The target was a Hedgehog/Intein (Hint) domain-containing protein from Litoreibacter. The binding site comprised its N-terminal strand, the helix that follows, and a stretch of loop and short helix beyond.

Target sequence: MKHVALTIDGREALLGHVEKFQTMALRANGRVANDDDILPSFANIDDLPEAPANTGMMADTRVATPNGPRRIDELSAGDHVLDAEGRTATVRHVLTTDAPRNAFMLRAPYFGLDHDIVAAPDQRIVVTSDIAEYLFGEETVIMPVWALSDGRRVGHYETRKSDRMYQLQLDTPAPLAIGRCAVSALYKDGATQGRVLSDEEARCFATEHRSGYHN

Starting minibinder, 63 residues: SLPTYIIEVIFKKIGKDEVMVSIYTILDGNIIAPLILILSDEESDEFAEETEREFGVKVEDVN

The predicted pose of the binder on its target:
């Protein structure tokens, strides 16, 4: 038996390697043993998760499940979790990355949280806010946690070198439930359910949020 | 940091002039997106050599 392993950083590099292996397989003119293929191709390659940079939550984040809250670092592919509407979703993948040094602590009970969580700056959550209604004509929007930083409800958190950020890829584009807080998870094709603010809109929100004192 | 993927390529002799070449994509210990081929002995050797050349790696014997 012969073996080789390739370590690949990032989805774009992975897809480049996958394309190369598919080309090599076509030239080999062998028969494909996958159930899905008339031509050599990777099964389910279009379902591969893509994790945006600086996203995720720390290991002790408790995710709502049908059997009660569970630590995100204790979940595996095939486990069941609750979406923000209380429906059961299946975990497709659990992704981990090195934690960025500069993260944010979101304090319970704000945003519907049932416990304090630490999230990477670009981790998105669903926010209902009079500021969003004023700026965008929509009171319920999705934004990165850095835009919520106010030193009170959301403060800076310095991670350690050993800390990891966790994300879930689900079988639904719906947000994940952490208590009653809706937190963006991953879905194939990058689809997201809801009104996602652009970086420019998030900066506008952050400016008003820091200058204002109402929820 | 970007997510880290592993592509694992396994060559297993399964019969006379038949080598099963299994190409797994692995994320966090979970196998995703497998590609499985049945090649001749010669085709499998050429595939291994091309893998080494293309990606700058060495295909090793494993027991």
């Amino acid at each position: 038996m012969k073996h080789v392993a390739l370590t690949i950083d990032g989805r774009e590099a992975l897809l480049g390697h996958v394309e190369k292996f598919q080309t090599m397989a076509l030239r080999a003119n062998g028969r494909v043993a996958n159930d899905d293929d008339i031509l050599p191709s990777f099964a389910n390659i279009d379902d591969l998760p893509e994790a945006p940079a600086n996203t995720g939550m720390m290991a002790d984040t408790r995710v709502a499940t049908p059997n009660g809250p569970r630590r995100i670092d204790e979940l595996s592919a095939g486990d069941h979790v609750l979406d923000a509407e209380g429906r059961t979703a299946t975990v497709r993948h659990v992704l981990t990355t090195d934690a960025p040094r500069n993260a944010f602590m979101l304090r319970a009970p704000y945003f519907g949280l049932d416990h304090d969580i630490v999230a990477a700056p670009d981790q998105r959550i669903v926010v209902t806010s009079d500021i969003a209604e004023y700026l965008f004509g929509e009171e319920t929007v999705i934004m990165p946690v850095w835009a919520l930083s106010d030193g009170r409800r959301v403060g800076h958190y310095e991670t350690r070198k050993s800390d990891r950020m966790y994300q879930l890829q689900l079988d639904t584009p719906a947000p994940l439930a952490i208590g009653r807080c809706a937190v963006s998870a991953l879905y194939k094709d990058g689809a997201t359910q809801g009104r996602v603010l652009s970086d420019e809109e998030a900066r506008c929100f952050a400016t008003e949020h820091r200058s204002g004192y109402h929820n | 940091s970007l997510p880290t993927y592993i592509i694992e390529v396994i060559f297993k002799k399964i019969g006379k002039d038949e080598v099963m070449v299994s190409i797994y994509t692995i994320l966090d210990g979970n196998i995703i997106a497998p590609l499985i081929l049945i090649l001749s002995d010669e085709e499998s050797d050429e595939f291994a050599e091309e893998t080494e050349r293309e990606f700058g790696v060495k295909v090793e014997d494993v027991n």

All structures and effects on binding described here were computed from models of the interface, and none was measured. Each step mutated the incumbent, the best design up to that point, and was compared with it. Residues belong to the binder unless marked as the target's.

## Step 1: T51H/F55K/V62F

With T51H/F55K/V62F, the binder was predicted to bind far worse. In the binder's helix, T51 had touched target F21, while F55 had lain among target L6, H17, K20 and F21. V62, in strand 4, had paired with target M1. The variant could not be placed reliably, so its contacts were unknown. Putting a charge into the largely nonpolar setting of F55 was one plausible cause. The starting design was retained.

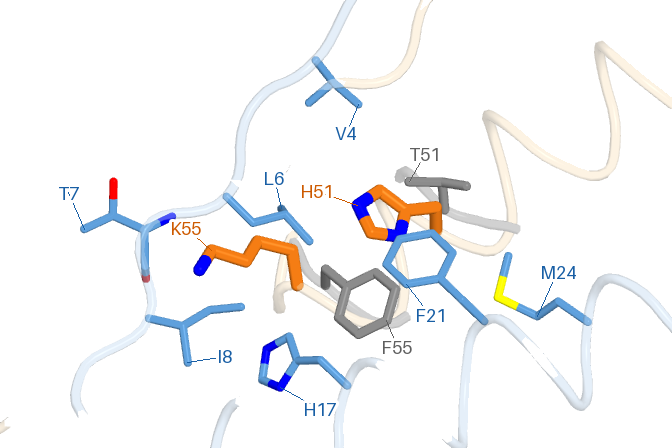
F55K and T51H laid onto the earlier pose near target L6, H17 and F21, with old side chains gray, new ones orange and target residues blue. Only one of the repeated predictions is pictured each time, with dashes for its possible hydrogen bonds; the description keeps to bonds found in a majority of the models.

## Step 2: T25V/T51I

In the T25V/T51I variant, the binder's predicted hold on the target was stronger. In strand 2, V25 kept the threonine's contact with target L14 and also reached target F42. I51 still touched target F21, although nearby F47 no longer did. Both mutations removed a hydroxyl facing hydrophobic side chains, which probably suited this surface. The variant became the incumbent.

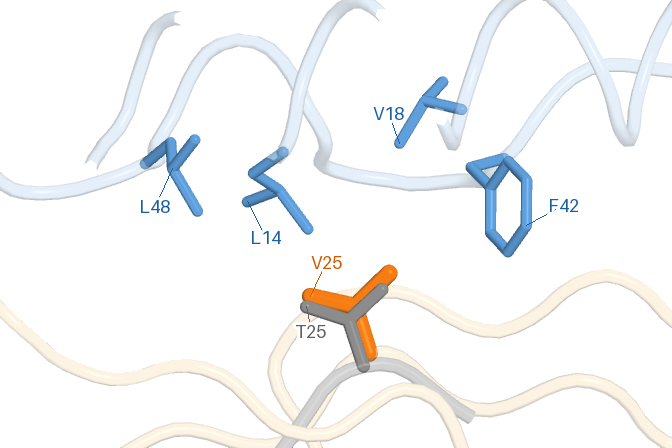
T25V beside target L14, V18, F42 and L48.

## Step 3: Y5H/I10A/F11Y

Against the target, Y5H/I10A/F11Y was predicted to perform far worse than the incumbent. All three positions lay in strand 1. H5 kept the backbone bond to target I8 but lost the tyrosine's contacts with target R11, L48 and P49. A10 no longer reached target M1, whereas Y11 preserved the contacts with target K2. L2 and P3 also came away from target G10, suggesting that the smaller side chains had loosened the strand. None was kept.

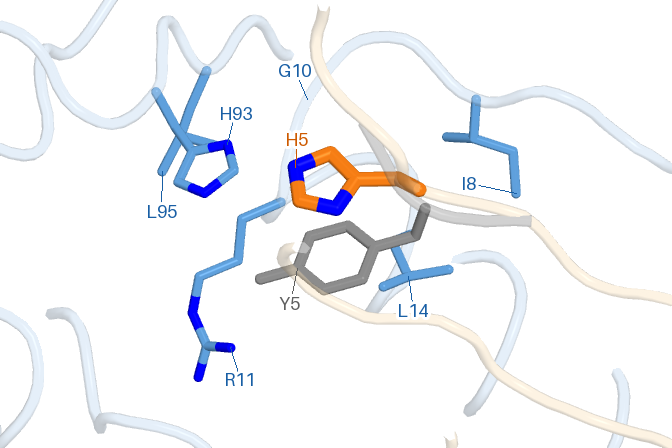
Y5H near target I8, G10, R11 and L14, with the old binder laid onto the new pose.

## Step 4: P34S/E43Q

P34S/E43Q was modelled as a probable improvement. In strand 3, S34 exchanged the proline's backbone bond to target A43 for bonds to target P40 and F42, and added side-chain hydrogen bonds to target N34 and P40. Serine offers an amide hydrogen and a hydroxyl that proline lacks, both useful beside an exposed backbone. In the helix, Q43 bonded to the backbone of target A28, which E43 had only grazed. Either mutation could have helped, and both were carried forward.

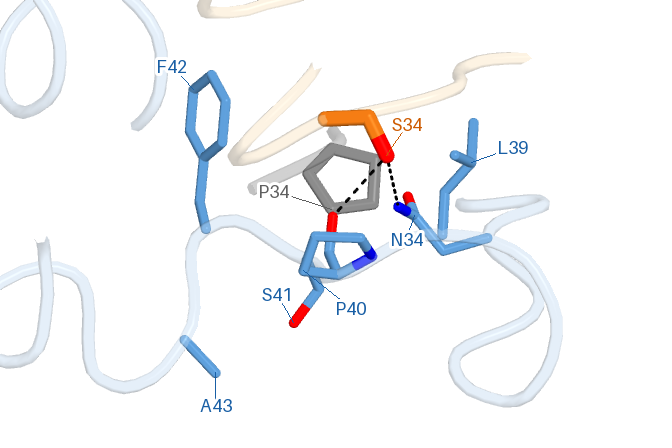
P34S beside target N34, P40, F42 and A43.

## Step 5: I32M/V57F

The computed verdict on I32M/V57F was that it destabilized binding. In strand 3, M32 retained target L48 and added target H93. In the loop after the helix, F57 kept target L6 but lost the valine's contact with target V4. The ring may have fitted poorly against the target's strand, although the flexible methionine could also have contributed. The incumbent stood.

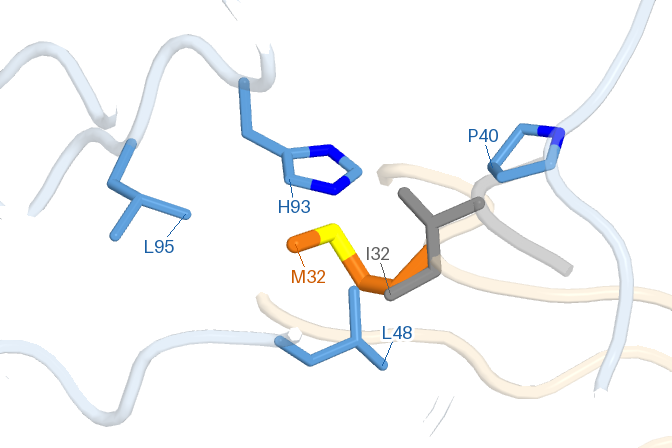
I32M near target L48, H93 and L95.

## Step 6: F11Y/L35D

For F11Y/L35D, predicted binding was weakened relative to the incumbent. Y11 again preserved the contacts with target K2. In strand 3, L35 had rested against target F42; D35 stayed there and also reached target L39 and S41. However, its neighbours S34 and I36 lost backbone bonds to target F42 and A33, respectively. A carboxylate beside an aromatic ring plausibly disturbed this strand, though its effect was not isolated. Both mutations were dropped.

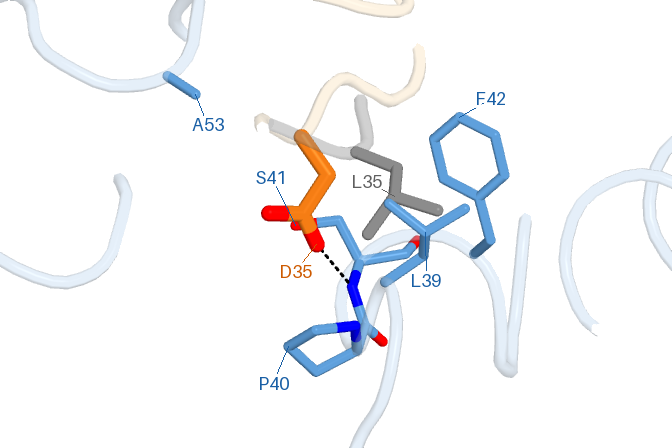
L35D near target L39, S41 and F42, with the old binder laid onto the new pose.

## Step 7: Y5F/V9I

With Y5F/V9I, the binder was expected to bind about equally well. F5 remained paired with target I8 and against target G10 and L14, trading target R11 for target L48. I9, also in strand 1, met target V4 and F21 as valine had. The tyrosine hydroxyl therefore appeared dispensable in this combination. The incumbent was retained.

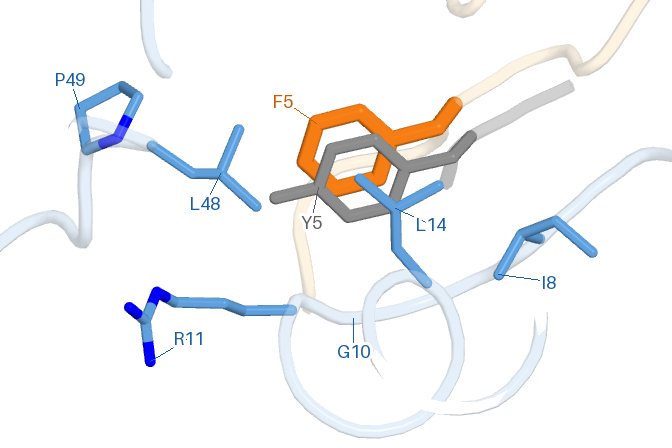
Y5F among target G10, R11, L14 and L48.

## Step 8: P3E/L27F/E60K

In the P3E/L27F/E60K variant, the modelled hold on the target was essentially unchanged. Positions 3 and 60 bonded to target G10 and H3, respectively, through the backbone both before and after, which probably explained their tolerance. In strand 2, F27 leaned on target L95, which leucine had only brushed, with no evident net gain. The mutations were not adopted.

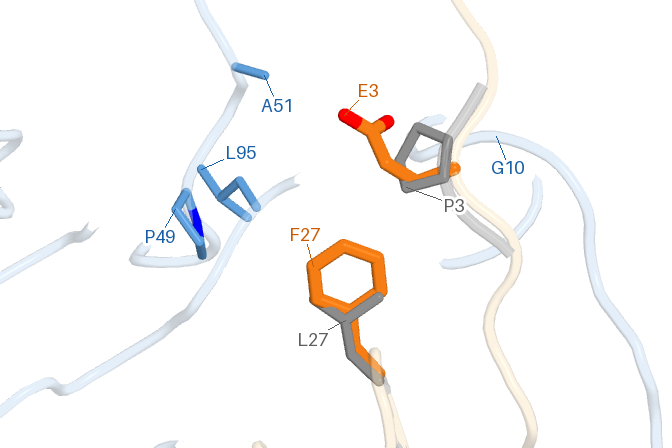
P3E and L27F with target G10, P49 and L95.

## Step 9: I32V/I51L

Against the target, I32V/I51L performed on par with the incumbent in the predictions. V32 kept target L48 and added target H93, while L51 kept target F21 and M24 and added target V4. These aliphatic exchanges seemed to preserve the fit, and the extra contacts brought no clear benefit. The incumbent stayed.

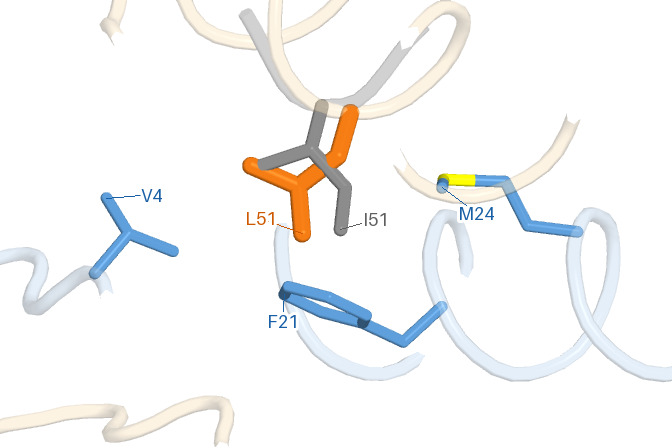
I51L beside target V4, F21 and M24.

## Step 10: I31Y/L35R

I31Y/L35R was modelled as a probable impairment. In strand 3, Y31 still touched target L39 and R35 still touched target F42, but S34 lost its side-chain bond to the backbone of target P40. Together with step 6, this suggested that charge of either sign was unwelcome at position 35, although both variants carried another mutation. Neither change was kept.

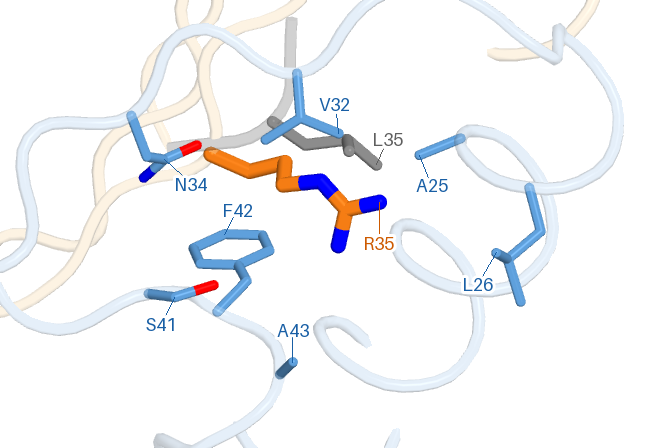
L35R near target V32, N34, S41 and F42.

## Step 11: E8P/V9L

E8P/V9L was computed to be destabilizing for binding. E8 had lain against target H3 and hydrogen-bonded to it, whereas P8 only skimmed target V4 and A5. L9 kept the valine's contacts with target V4 and F21, but I7 lost target L14. Proline's constrained backbone and missing amide hydrogen may have distorted strand 1, though a cost from leucine could not be excluded. The variant was discarded.

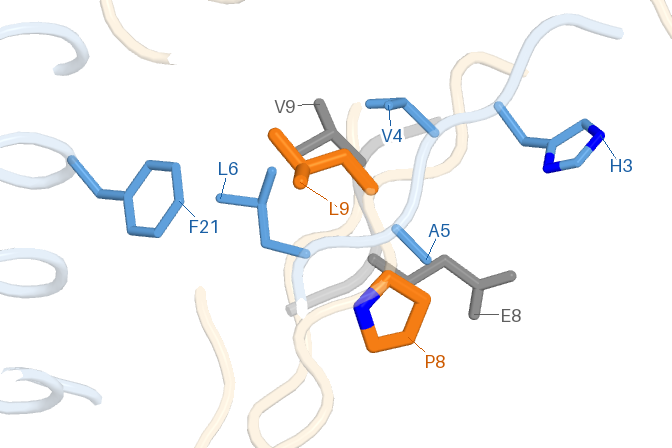
E8P and V9L beside target H3, V4, A5 and F21.

## Step 12: Y5E/E50A

For Y5E/E50A, the prediction was weaker binding than the incumbent's. E5 kept its backbone bond to target I8 but left target G10, R11 and L14 for target H93. As in step 3, L2 and P3 lost their hold near target G10. In the helix, A50 gave up the salt bridge to target R27 and most of the contact with target M24. Losing either the ring or the charge pair could have mattered. The incumbent stood.

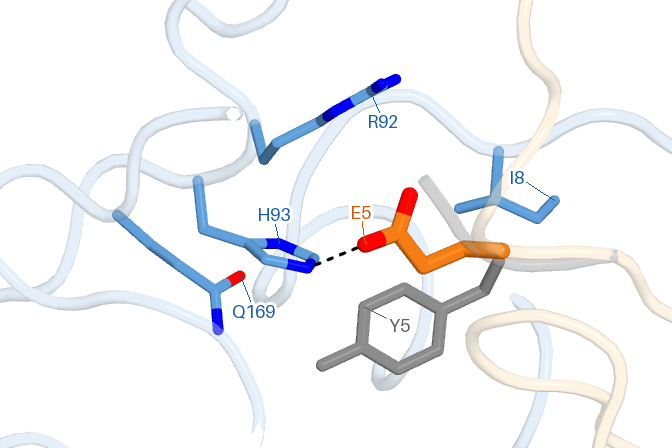
Y5E near target I8, R92 and H93, with the old binder laid onto the new pose.

## Step 13: I51T/R53E

With I51T/R53E, the binder was predicted to bind about as well as before. The restored T51 kept target F21 and lost target M24, while F47 regained target F21, perhaps compensating. Helix position 53 made no lasting target contact with either side chain. This near-reversion hinted that T25V had mattered more in step 2, without proving it. The incumbent kept I51 and R53.

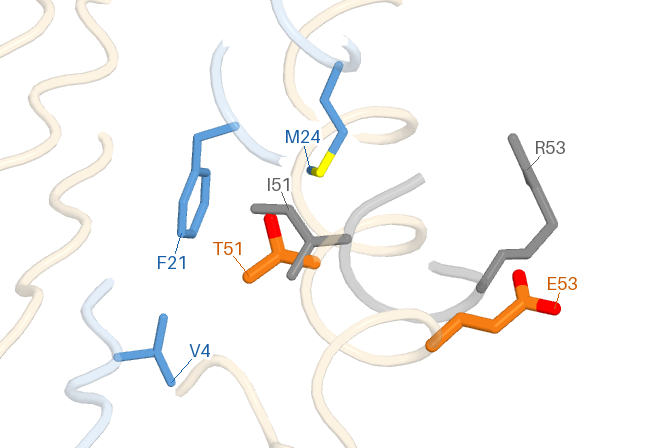
I51T and R53E with target V4, F21 and M24.

## Step 14: E8D/N30S

In the E8D/N30S variant, the computed hold on the target was about the same. D8 reproduced the glutamate's hydrogen bond and contact with target H3, so a shorter acid apparently sufficed. In strand 3, S30 just brushed target S76 and A77, where N30 had made no consistent contact. Neither was carried forward.

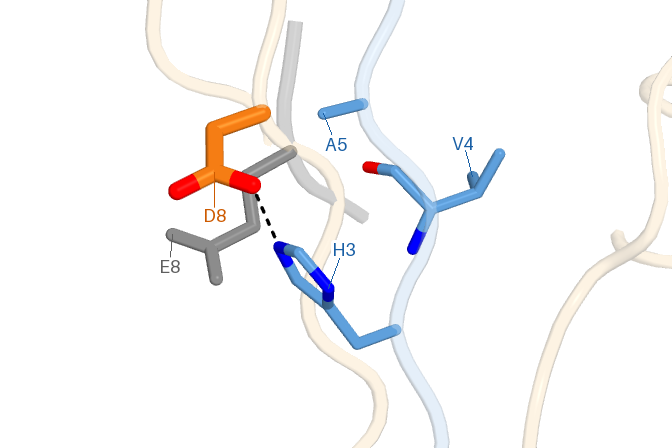
E8D beside target H3, V4 and A5.

## Step 15: I38N/L39E/F47L

Against the target, I38N/L39E/F47L was predicted to fare far worse than the incumbent. I38 had paired with target R31 and lain against target A33, but N38 made no stable contact. E39 kept only a trace of the leucine's contact with target A28, while L47 still met target M24. Further along strand 3, S34 lost bonds to target N34 and P40. The polar replacements probably helped peel this strand from the target's loop, although the smaller helix residue may have contributed. The variant was rejected.

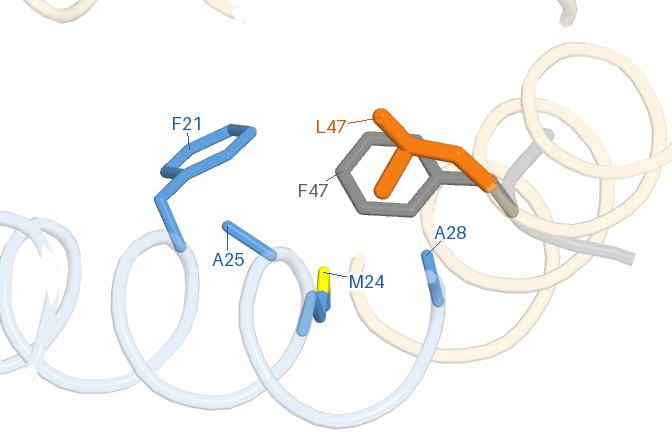
F47L near target F21, M24, A25 and A28.

## Step 16: K12L/I23V/S40T

K12L/I23V/S40T emerged from the modelling as a probable improvement. In strand 2, V23 touched target F21 and F42, as isoleucine had. Position 12 in strand 1 and position 40 in a loop had no persistent target contact before or after. Y24 gained target L39, but that had also occurred in variants that were no better, so the contacts did not explain the result. This variant became the incumbent.

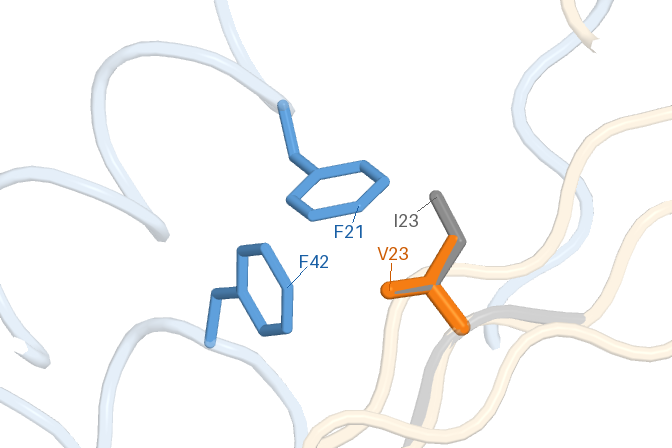
I23V beside target F21 and F42, with the old binder laid onto the new pose.

## Step 17: I10L/S34Q/F55Y

The computed verdict on I10L/S34Q/F55Y was that it strongly destabilized binding. L10 shifted from target M1 to target H3. Q34 lost the serine's bonds to target P40 and F42 and paired with target A43, as the original proline had. Y55 hydrogen-bonded to target H17 but lost target K20. Glutamine may have been too long for the serine's arrangement, though the three effects could not be separated. The incumbent was retained.

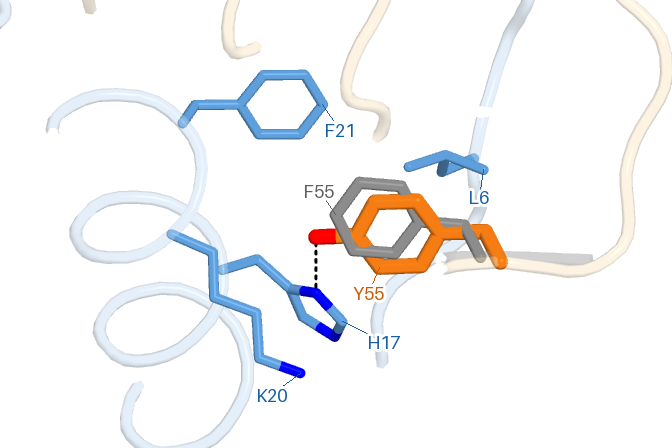
F55Y among target L6, H17, K20 and F21, with the old binder laid onto the new pose.

## Final design and interface preferences

The best design came from step 16 and carried K12L/I23V/T25V/P34S/S40T/E43Q/T51I. It was predicted to bind far better than the starting design, with a confidently modelled interface.

Final sequence: SLPTYIIEVIFLKIGKDEVMVSVYVILDGNIIASLILILTDEQSDEFAEEIEREFGVKVEDVN

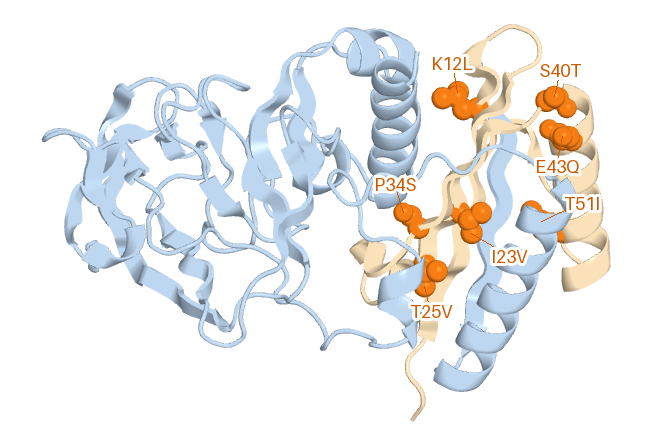
The final complex, with the target pale blue, the binder pale orange and side chains that differ from the start shown as orange spheres.

The predictions favored backbone pairing in two regions: strands 1 and 4 along target M1 to I8, and strand 3 along target R31 to F42. Between these, they favored nonpolar side chains over target L14, F21, M24 and F42, supplied by I7, V9, V23, V25, L35, F47, I51 and F55. The preferred designs also had tyrosine or phenylalanine at position 5, isoleucine at 10 and 38, serine at 34 and an acid at 8. At the rim, Q43 bonded to target A28, and D45, E50 and E54 formed salt bridges with target K2, R27 and K20, respectively.

Because mutations came in groups, the features to avoid remained inferences. The predictions disfavored variants with charge at positions 5, 35 or 55, histidine at 5, proline at 8, polar residues at 38 and 39, or bulkier residues at 34 or 57. Overall, they favored side chains that covered the target's hydrophobic surface while leaving the backbone pairing intact.